The starting design was an antibody Fv seated on a mostly helical, methionine-rich face of the viral A-type inclusion protein from Hymenobacteraceae.

Target: MKNPLLPLLSLVLLGAACAPSPEKKVELLQQEVMALHDSAMANMGTLYSNRKQLTYLRDSVQVQDTLARQSLTTGITHLVKADEEMMQWMRAYRAPEGKPAPEALQYLQQEKEKIAQVQESITQSLRAADSLNTLYSNTPK

Starting design: VH: QVQLQESGPGLVKPSQTLSLTCSFSGFSLSDDLVLEGWIRQPSGKGLEWLAHIIDDRFKSYNPSLKSRLTISKDTSKNQVSLKITSVTAADTAVYFCAHAGYNHLFFDYWGQGTLVTVSS VL: DIQMTQSTSSLSASVGDRVTITCRASQSINNVLNWYQQKPGKAVKLLIYYADDLQSGVPSRFSGSGSGTDYTLTISSLQQEDFATYFCQQSYSIPLTFGQGTKLEIK

Folding the sequences together gives this model.
Amino acid sequence: MKNPLLPLLSLVLLGAACAPSPEKKVELLQQEVMALHDSAMANMGTLYSNRKQLTYLRDSVQVQDTLARQSLTTGITHLVKADEEMMQWMRAYRAPEGKPAPEALQYLQQEKEKIAQVQESITQSLRAADSLNTLYSNTPK
Amino acid sequence: QVQLQESGPGLVKPSQTLSLTCSFSGFSLSDDLVLEGWIRQPSGKGLEWLAHIIDDRFKSYNPSLKSRLTISKDTSKNQVSLKITSVTAADTAVYFCAHAGYNHLFFDYWGQGTLVTVSS
Amino acid sequence: DIQMTQSTSSLSASVGDRVTITCRASQSINNVLNWYQQKPGKAVKLLIYYADDLQSGVPSRFSGSGSGTDYTLTISSLQQEDFATYFCQQSYSIPLTFGQGTKLEIK
């Protein structure tokens, strides 16, 4: 004789797995924010490496080539700003400990958007640096 | 000048928790975005990164050891601590603490290391 | 995990020699590669960061080069105090990983 409650219990367990609690949603969103942070941090060495390369190229162009020197200086400035934006986000970010789940979720969503914008600034500065490196690194001196 | 000093138990029995402390002088651990890490070296072998910490918000652990590691920073004591649970003979090593550079990607100052032996 | 390989575990050379130590990453690490010196019983010393930047206080006979997966540390004129083990290390991704080391012995 089979218990008809067993299928209902299984359905309840499946429902819980498909609809995380508010506290679980906070945990998952915080993990997403940290994953974006870790990805952006992995680019910090690349920002520094590109800043060195563009500085080398700027020092290699003729003193009177004002356009090349200004373009390379602008690329260097964008790389420096992207690094500073990452550090500024890290200084300002606070874990939402002790906040109710709706407030924590709203805060974490805002921080997720902020760190995503930092990643975009990094990506744009690196793309600009790549274009400048292509333009100036293969020119005969 | 920045100086780091490891402190540890020397000898630990298998299955116990290994506790390590790094004391810093020449700067404050409450300074912004200062990173400290722990690296170990078994006798005659290479270096293994264990963990690093900026503060309670930003900690990273070696995934192969993550379940056994806890890193913490006590700014009032200017100390960083590492705990390794359930130690075995494989945890016998010299343990180093280290300070990271301005961008957290290289270890510019290291302590002298402290030997920890795990033996019955 | 990114594996760091130093193919030579031990190297003998004389004072005044040019010495090159190599390090290979299992994937591109975009120059996020550091070199360290370890002497027996001493704290580890940073020599080179980001592939080719010389740390303050490190003698100019040390230099780094490379890109992508292949990196080198060069000592242009070996000195007696350069007897040590040298490690490369990547900070491109977690876990941070070290090469196995190259022991440099002075004849």

All structures and binding outcomes here were computed, not measured. Numbering is sequential along each chain rather than following an antibody scheme.

Heavy-chain Leu33 and Phe58 lay around target Met90, flanked by polar contacts from heavy-chain Asp32 and Arg57. The light chain covered target Gly45, Thr46 and Tyr48, while light-chain Asp52 and Asp53 formed salt bridges with target Lys52.

The first candidate was heavy-chain Phe58Pro + Asn103Leu. Phe58, in CDR-H2, rested against target Met34, His37, Trp89, Met90 and Tyr93; Asn103, in CDR-H3, grazed target Met41. With these mutations introduced, predicted binding weakened sharply. No reliable pose emerged, but proline plausibly removed a broad contact surface and distorted the loop.

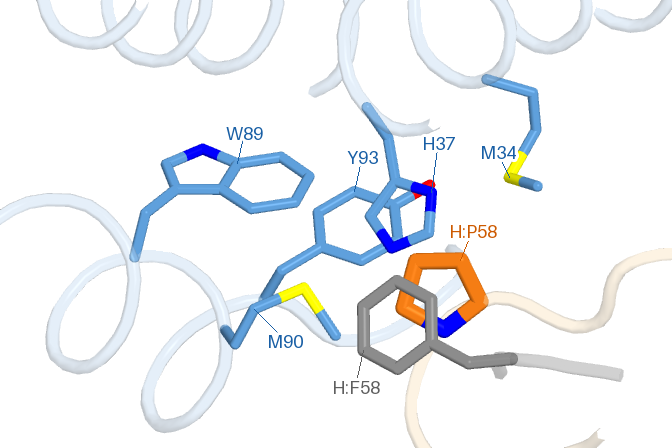
Heavy-chain Phe58Pro near target His37, Trp89 and Met90, with the old side chain gray, the new one orange and target residues blue. Dashes in these pictures mark polar contacts in a single prediction; the text counts only contacts that most of the models share.

Heavy-chain Arg57Glu + Tyr102Trp replaced an arginine hydrogen-bonded to the backbone of target Met90 and Tyr93, and a CDR-H3 tyrosine without a stable partner. This candidate was predicted to rank far below the starting design. It could not be placed with confidence, perhaps because glutamate cannot donate hydrogen bonds to backbone carbonyls.

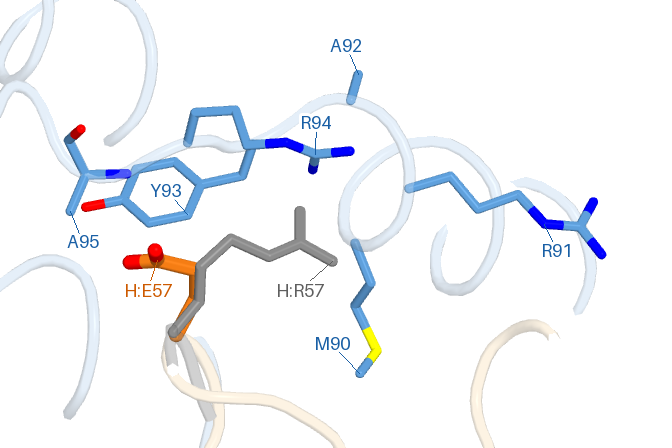
Heavy-chain Arg57Glu beside target Met90 through Ala95.

Heavy-chain Asp32Tyr + light-chain Asp53Trp changed aspartates paired with target Arg91 and Lys52, respectively; Asp53 also hydrogen-bonded to target Tyr48. This one was dropped, with much worse predicted binding. The tyrosine only brushed Arg91, and the tryptophan lay against target Lys52, Gln53 and Lys141. Aromatic bulk apparently did not compensate for the lost charge pairs.

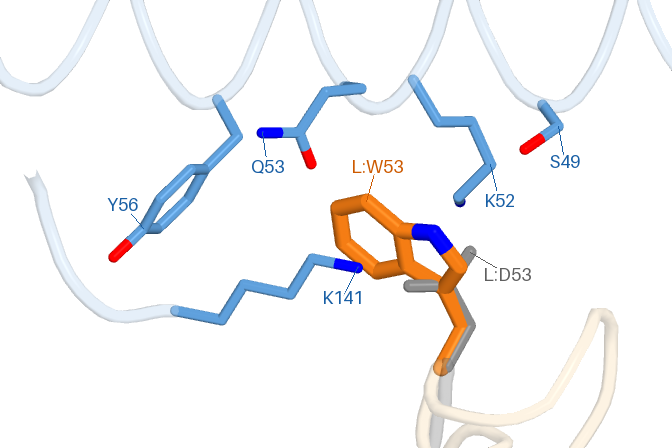
Light-chain Asp53Trp near target Lys52, Gln53 and Lys141, with the old binder overlaid on the new pose.

Heavy-chain Asp31Thr + Asp55Leu altered CDR-H1 and CDR-H2 residues that had no lasting target contact. Set against the start, its predicted binding was superior, and it became the working design. Leu55 skimmed target Met90 and Arg91, and heavy-chain Ile54 settled onto Met90. Better nonpolar packing there may have helped.

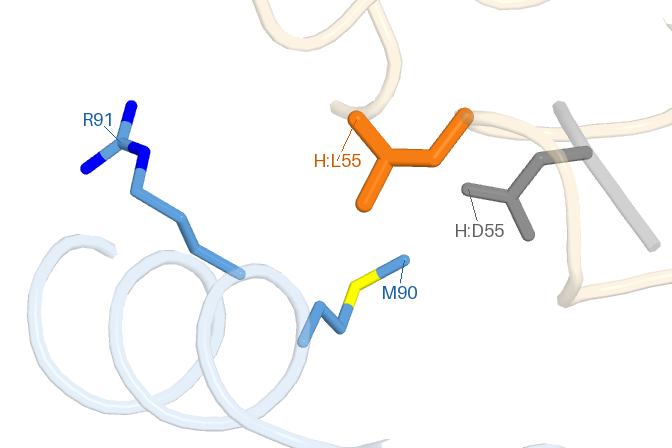
Heavy-chain Asp55Leu beside target Met90 and Arg91.

In heavy-chain Leu33Ile + Phe58Met, the leucine had touched target Met87 and Arg91, and the phenylalanine the patch around target Trp89. The modelled candidate underperformed the working design. Ile33 added target Met90, but Met58 lost target Trp89 and Tyr93, and heavy-chain Arg57 lost its bond to Met90. Those losses probably outweighed the gains.

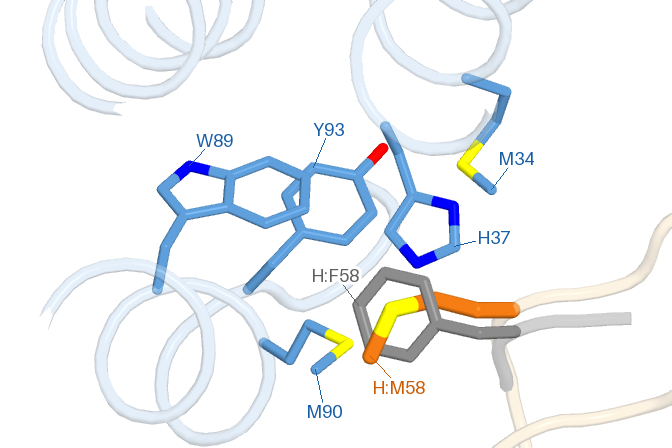
Heavy-chain Phe58Met among target Met34, His37, Trp89, Met90 and Tyr93.

Heavy-chain Gly101Lys + Leu105Phe changed CDR-H3 positions that were not then engaging the target. Introducing them left predicted binding essentially unchanged, so neither was kept. Phe105 reached target Met41, apparently to little effect.

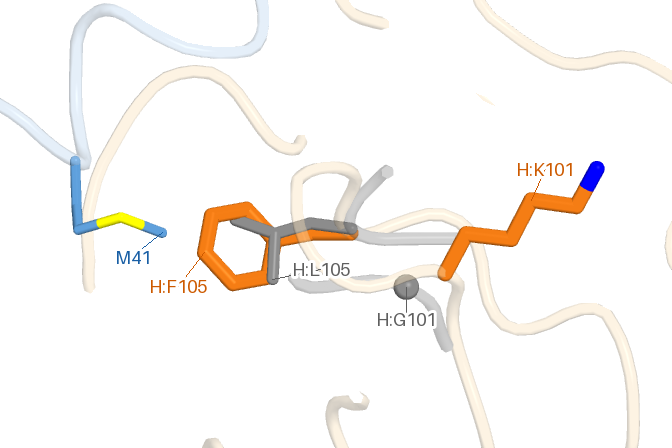
Heavy-chain Gly101Lys + Leu105Phe with target Met41.

Heavy-chain Thr31Asp + Asp108Glu also involved residues without steady partners. It was predicted to rank alongside the working design and was set aside. Neither new residue engaged the target. Since reverting position 31 seemed harmless, the earlier gain more likely came from position 55.

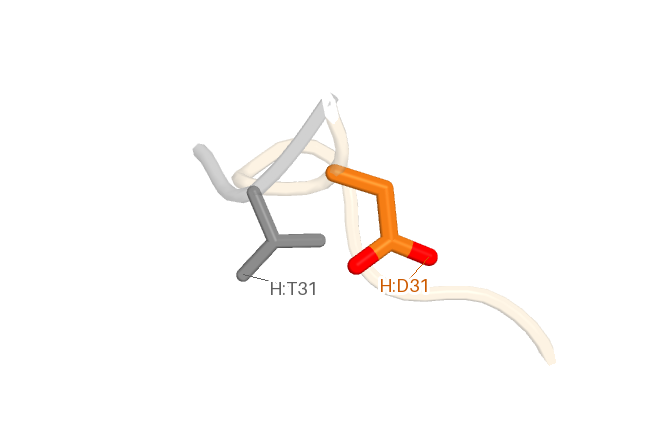
Heavy-chain Thr31Asp, with no target residue close enough to draw.

Heavy-chain Leu55Ile + light-chain Val32Tyr replaced the leucine skimming target Met90 and Arg91 and a CDR-L1 valine sitting on target Gly45. This was a drop, with worse predicted binding. Yet Ile55 packed more closely, and Tyr32 added hydrogen bonds to target Ala42 and Thr46. The contacts did not explain the result.

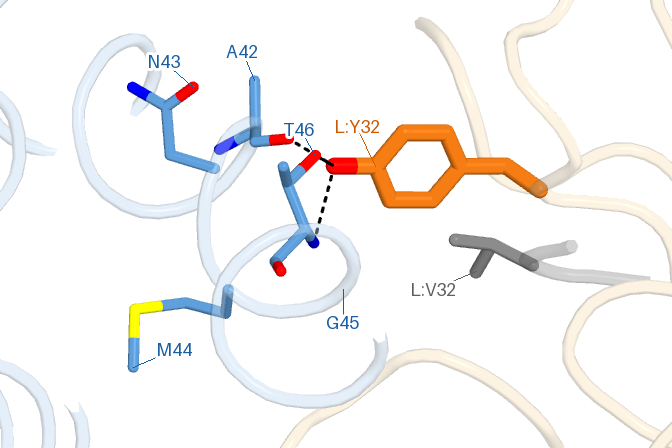
Light-chain Val32Tyr along target Ala42 through Thr46.

Heavy-chain Phe58Ile + Tyr102Gln replaced the ring beside target Trp89 and a tyrosine that by now touched target Met87 and hydrogen-bonded to target Asp83. Predicted binding was indistinguishable from that of the working design, which stayed. Ile58 retained only target His37 and Met90, but heavy-chain Ser60 and light-chain Ile94 picked up target Asp38, possibly compensating.

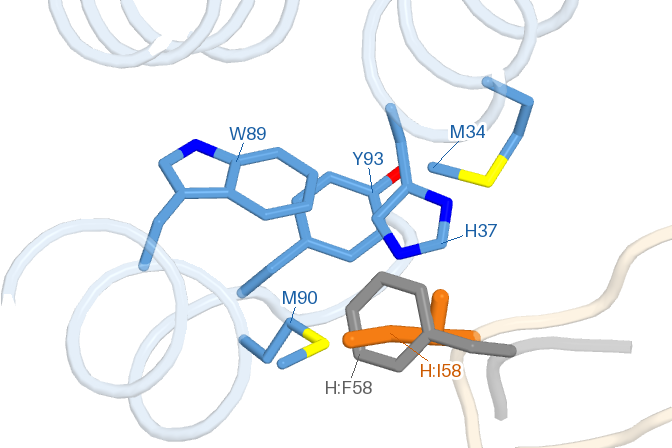
Heavy-chain Phe58Ile near target His37, Trp89 and Met90.

Heavy-chain Ile54Asp + light-chain Tyr92Leu changed an isoleucine resting on target Met90 and a CDR-L3 tyrosine grazing target Ala42 and Thr46. In the prediction, it badly underperformed the working design. Leu92 kept those faint contacts, while Asp54 scarcely reached Met90. Placing a carboxylate against methionine was the likelier cost, though it was not tested alone.

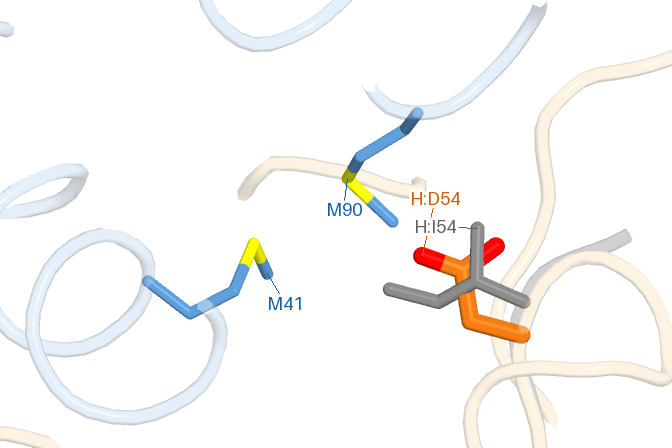
Heavy-chain Ile54Asp near target Met41 and Met90.

Heavy-chain Leu29Glu + Gly101Lys altered CDR-H1 and CDR-H3 residues with no consistent target contact. When they were introduced, predicted binding improved, and both were carried forward. Neither engaged the target, although heavy-chain Asn103 gained target Met44 and heavy-chain Leu33 lost target Met87. The loops may have shifted, but the contacts gave no clear explanation.

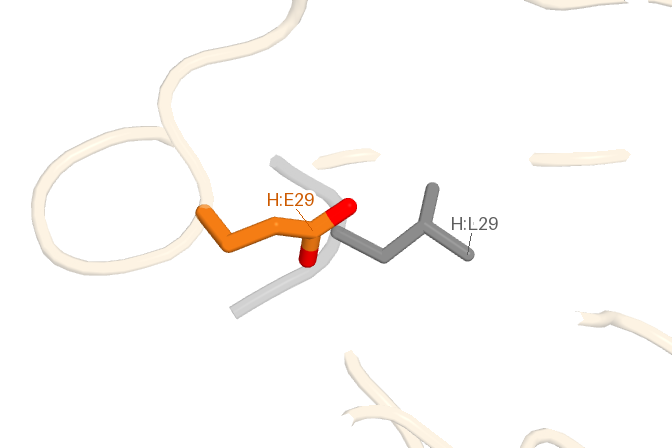
Heavy-chain Leu29Glu, with the old binder overlaid on the new pose and no target residue close enough to draw.

In heavy-chain Tyr102Trp + light-chain Tyr50Met, the former tyrosine had touched target Met87, and the latter, in CDR-L2, target Gly45, Tyr48 and Lys52. The candidate was predicted to rank above the working design and replaced it. Trp102 spread across target Met44, Met86, Met87 and Met90, while Met50 lay on target Tyr48 and Ser49. Flexible methionines mold well around an indole, which may explain the gain. In hindsight, Arg57Glu was the likelier culprit when Tyr102Trp first appeared.

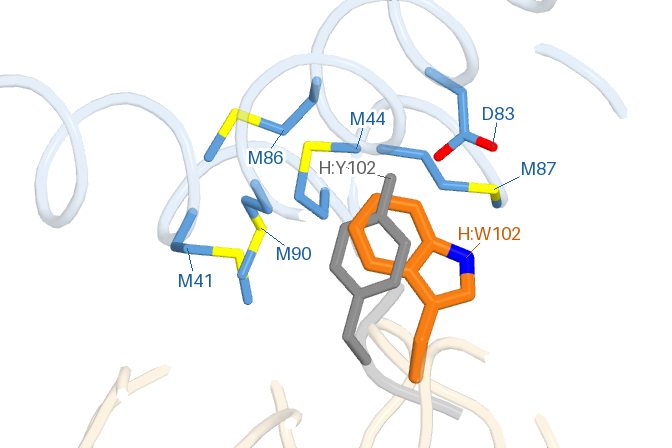
Heavy-chain Tyr102Trp among target Met44, Met86, Met87 and Met90.

Heavy-chain Leu55Glu + Leu105Phe replaced one leucine brushing target Met90 and Arg91 and another without a partner. The prediction was no gain and no loss, so the working design stood. Glu55 lost contact and Phe105 again met target Met41. Tolerance of glutamate suggested that the earlier gain with Asp55Leu was not simply charge removal.

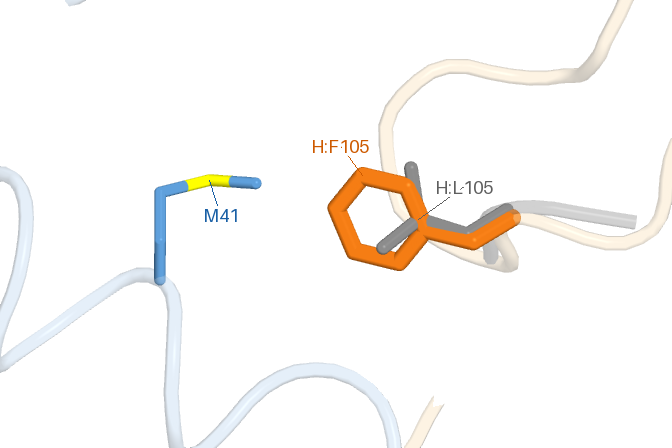
Heavy-chain Leu105Phe beside target Met41.

Heavy-chain Leu55Glu + His104Leu + Asp108Tyr combined that same CDR-H2 mutation with changes to a CDR-H3 histidine on target Tyr48 and an unengaged aspartate. Against the working design, predicted binding was superior, and all three were kept. Only Leu104 held a steady contact, still with Tyr48. Leucine may suit that ring better than polar histidine, but its contribution was not isolated.

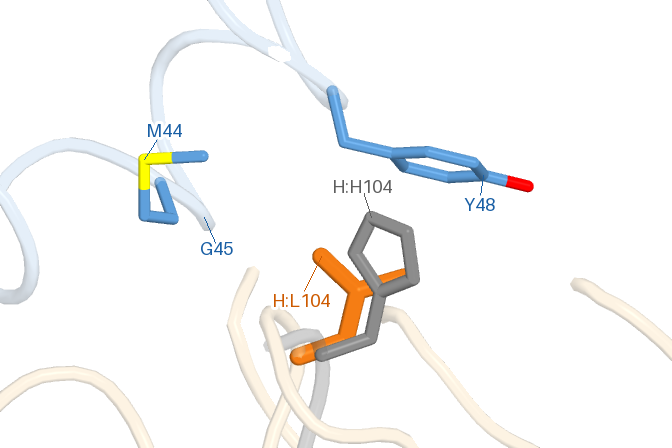
Heavy-chain His104Leu near target Met44, Gly45 and Tyr48.

Heavy-chain Thr31Val + light-chain Tyr49Phe changed a threonine whose backbone bonded to target Arg91 and a framework tyrosine at the edge of target Tyr48. The candidate matched the working design in predicted binding and was not adopted. Both contacts survived, suggesting neither hydroxyl was needed.

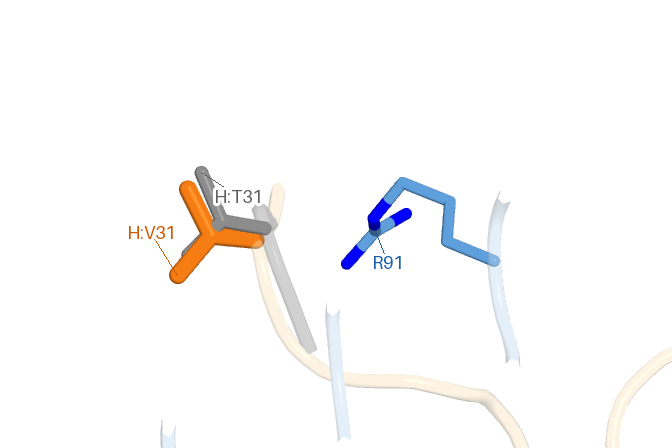
Heavy-chain Thr31Val beside target Arg91.

Heavy-chain Leu33Arg + light-chain Met50Leu replaced a leucine covering target Met87, Met90 and Arg91 and a methionine contacting target Gly45, Tyr48 and Lys52. Introducing them greatly weakened predicted binding. Arg33 left the methionines and sat near Arg91, probably repelling it. Leu50 kept only Tyr48, and light-chain Asp53 lost its hydrogen bond to that residue, so either mutation could have contributed.

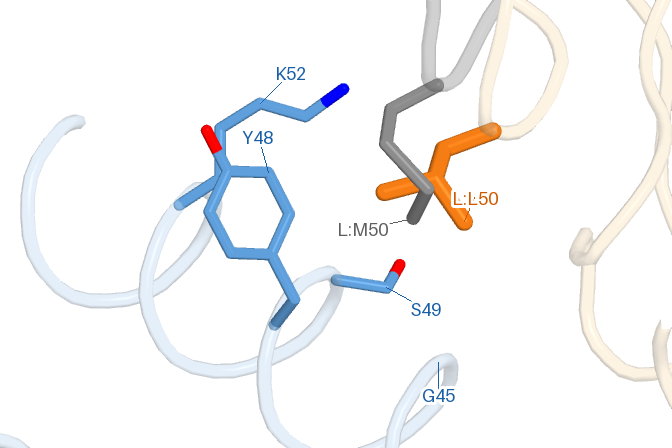
Light-chain Met50Leu near target Gly45, Tyr48, Ser49 and Lys52.

The best design therefore carried heavy-chain Leu29Glu + Asp31Thr + Asp55Glu + Gly101Lys + Tyr102Trp + His104Leu + Asp108Tyr and light-chain Tyr50Met. It was predicted to bind far better than the start, with a confidently modelled interface.

Final design: VH: QVQLQESGPGLVKPSQTLSLTCSFSGFSESTDLVLEGWIRQPSGKGLEWLAHIIEDRFKSYNPSLKSRLTISKDTSKNQVSLKITSVTAADTAVYFCAHAKWNLLFFYYWGQGTLVTVSS VL: DIQMTQSTSSLSASVGDRVTITCRASQSINNVLNWYQQKPGKAVKLLIYMADDLQSGVPSRFSGSGSGTDYTLTISSLQQEDFATYFCQQSYSIPLTFGQGTKLEIK

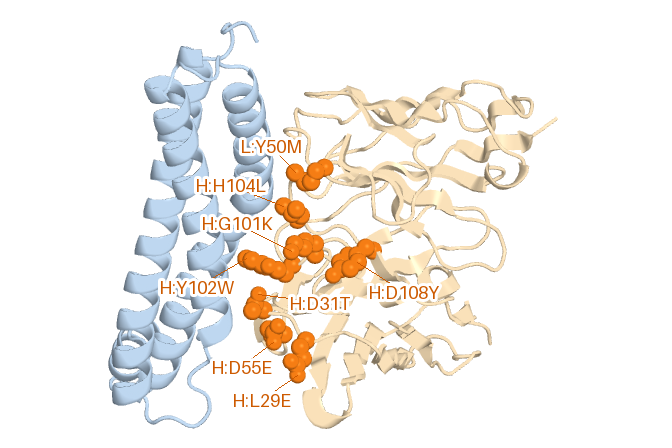
The final complex, with the target pale blue, the binder pale orange and side chains that differ from the start as orange spheres.

For this target, the predictions favored nonpolar cover over the methionine-rich face, supplied by heavy-chain Leu33, Ile54, Phe58 and Trp102, although isoleucine at 58 was tolerated in one pairing. Around target Gly45 and Tyr48, they favored heavy-chain Leu104 with light-chain Val32 and Met50. Polar anchors completed the interface: heavy-chain Arg57 donating to the target backbone, heavy-chain Asn103 bonding to target Asp83, and light-chain Asp52 and Asp53 pairing with target Lys52.

Judging from combined mutations, the predictions disfavored charge at heavy-chain 33 or 54, an acid at heavy-chain 57, proline at heavy-chain 58, and aromatics replacing the salt-bridging aspartates. Extra contacts alone did not guarantee better predicted binding.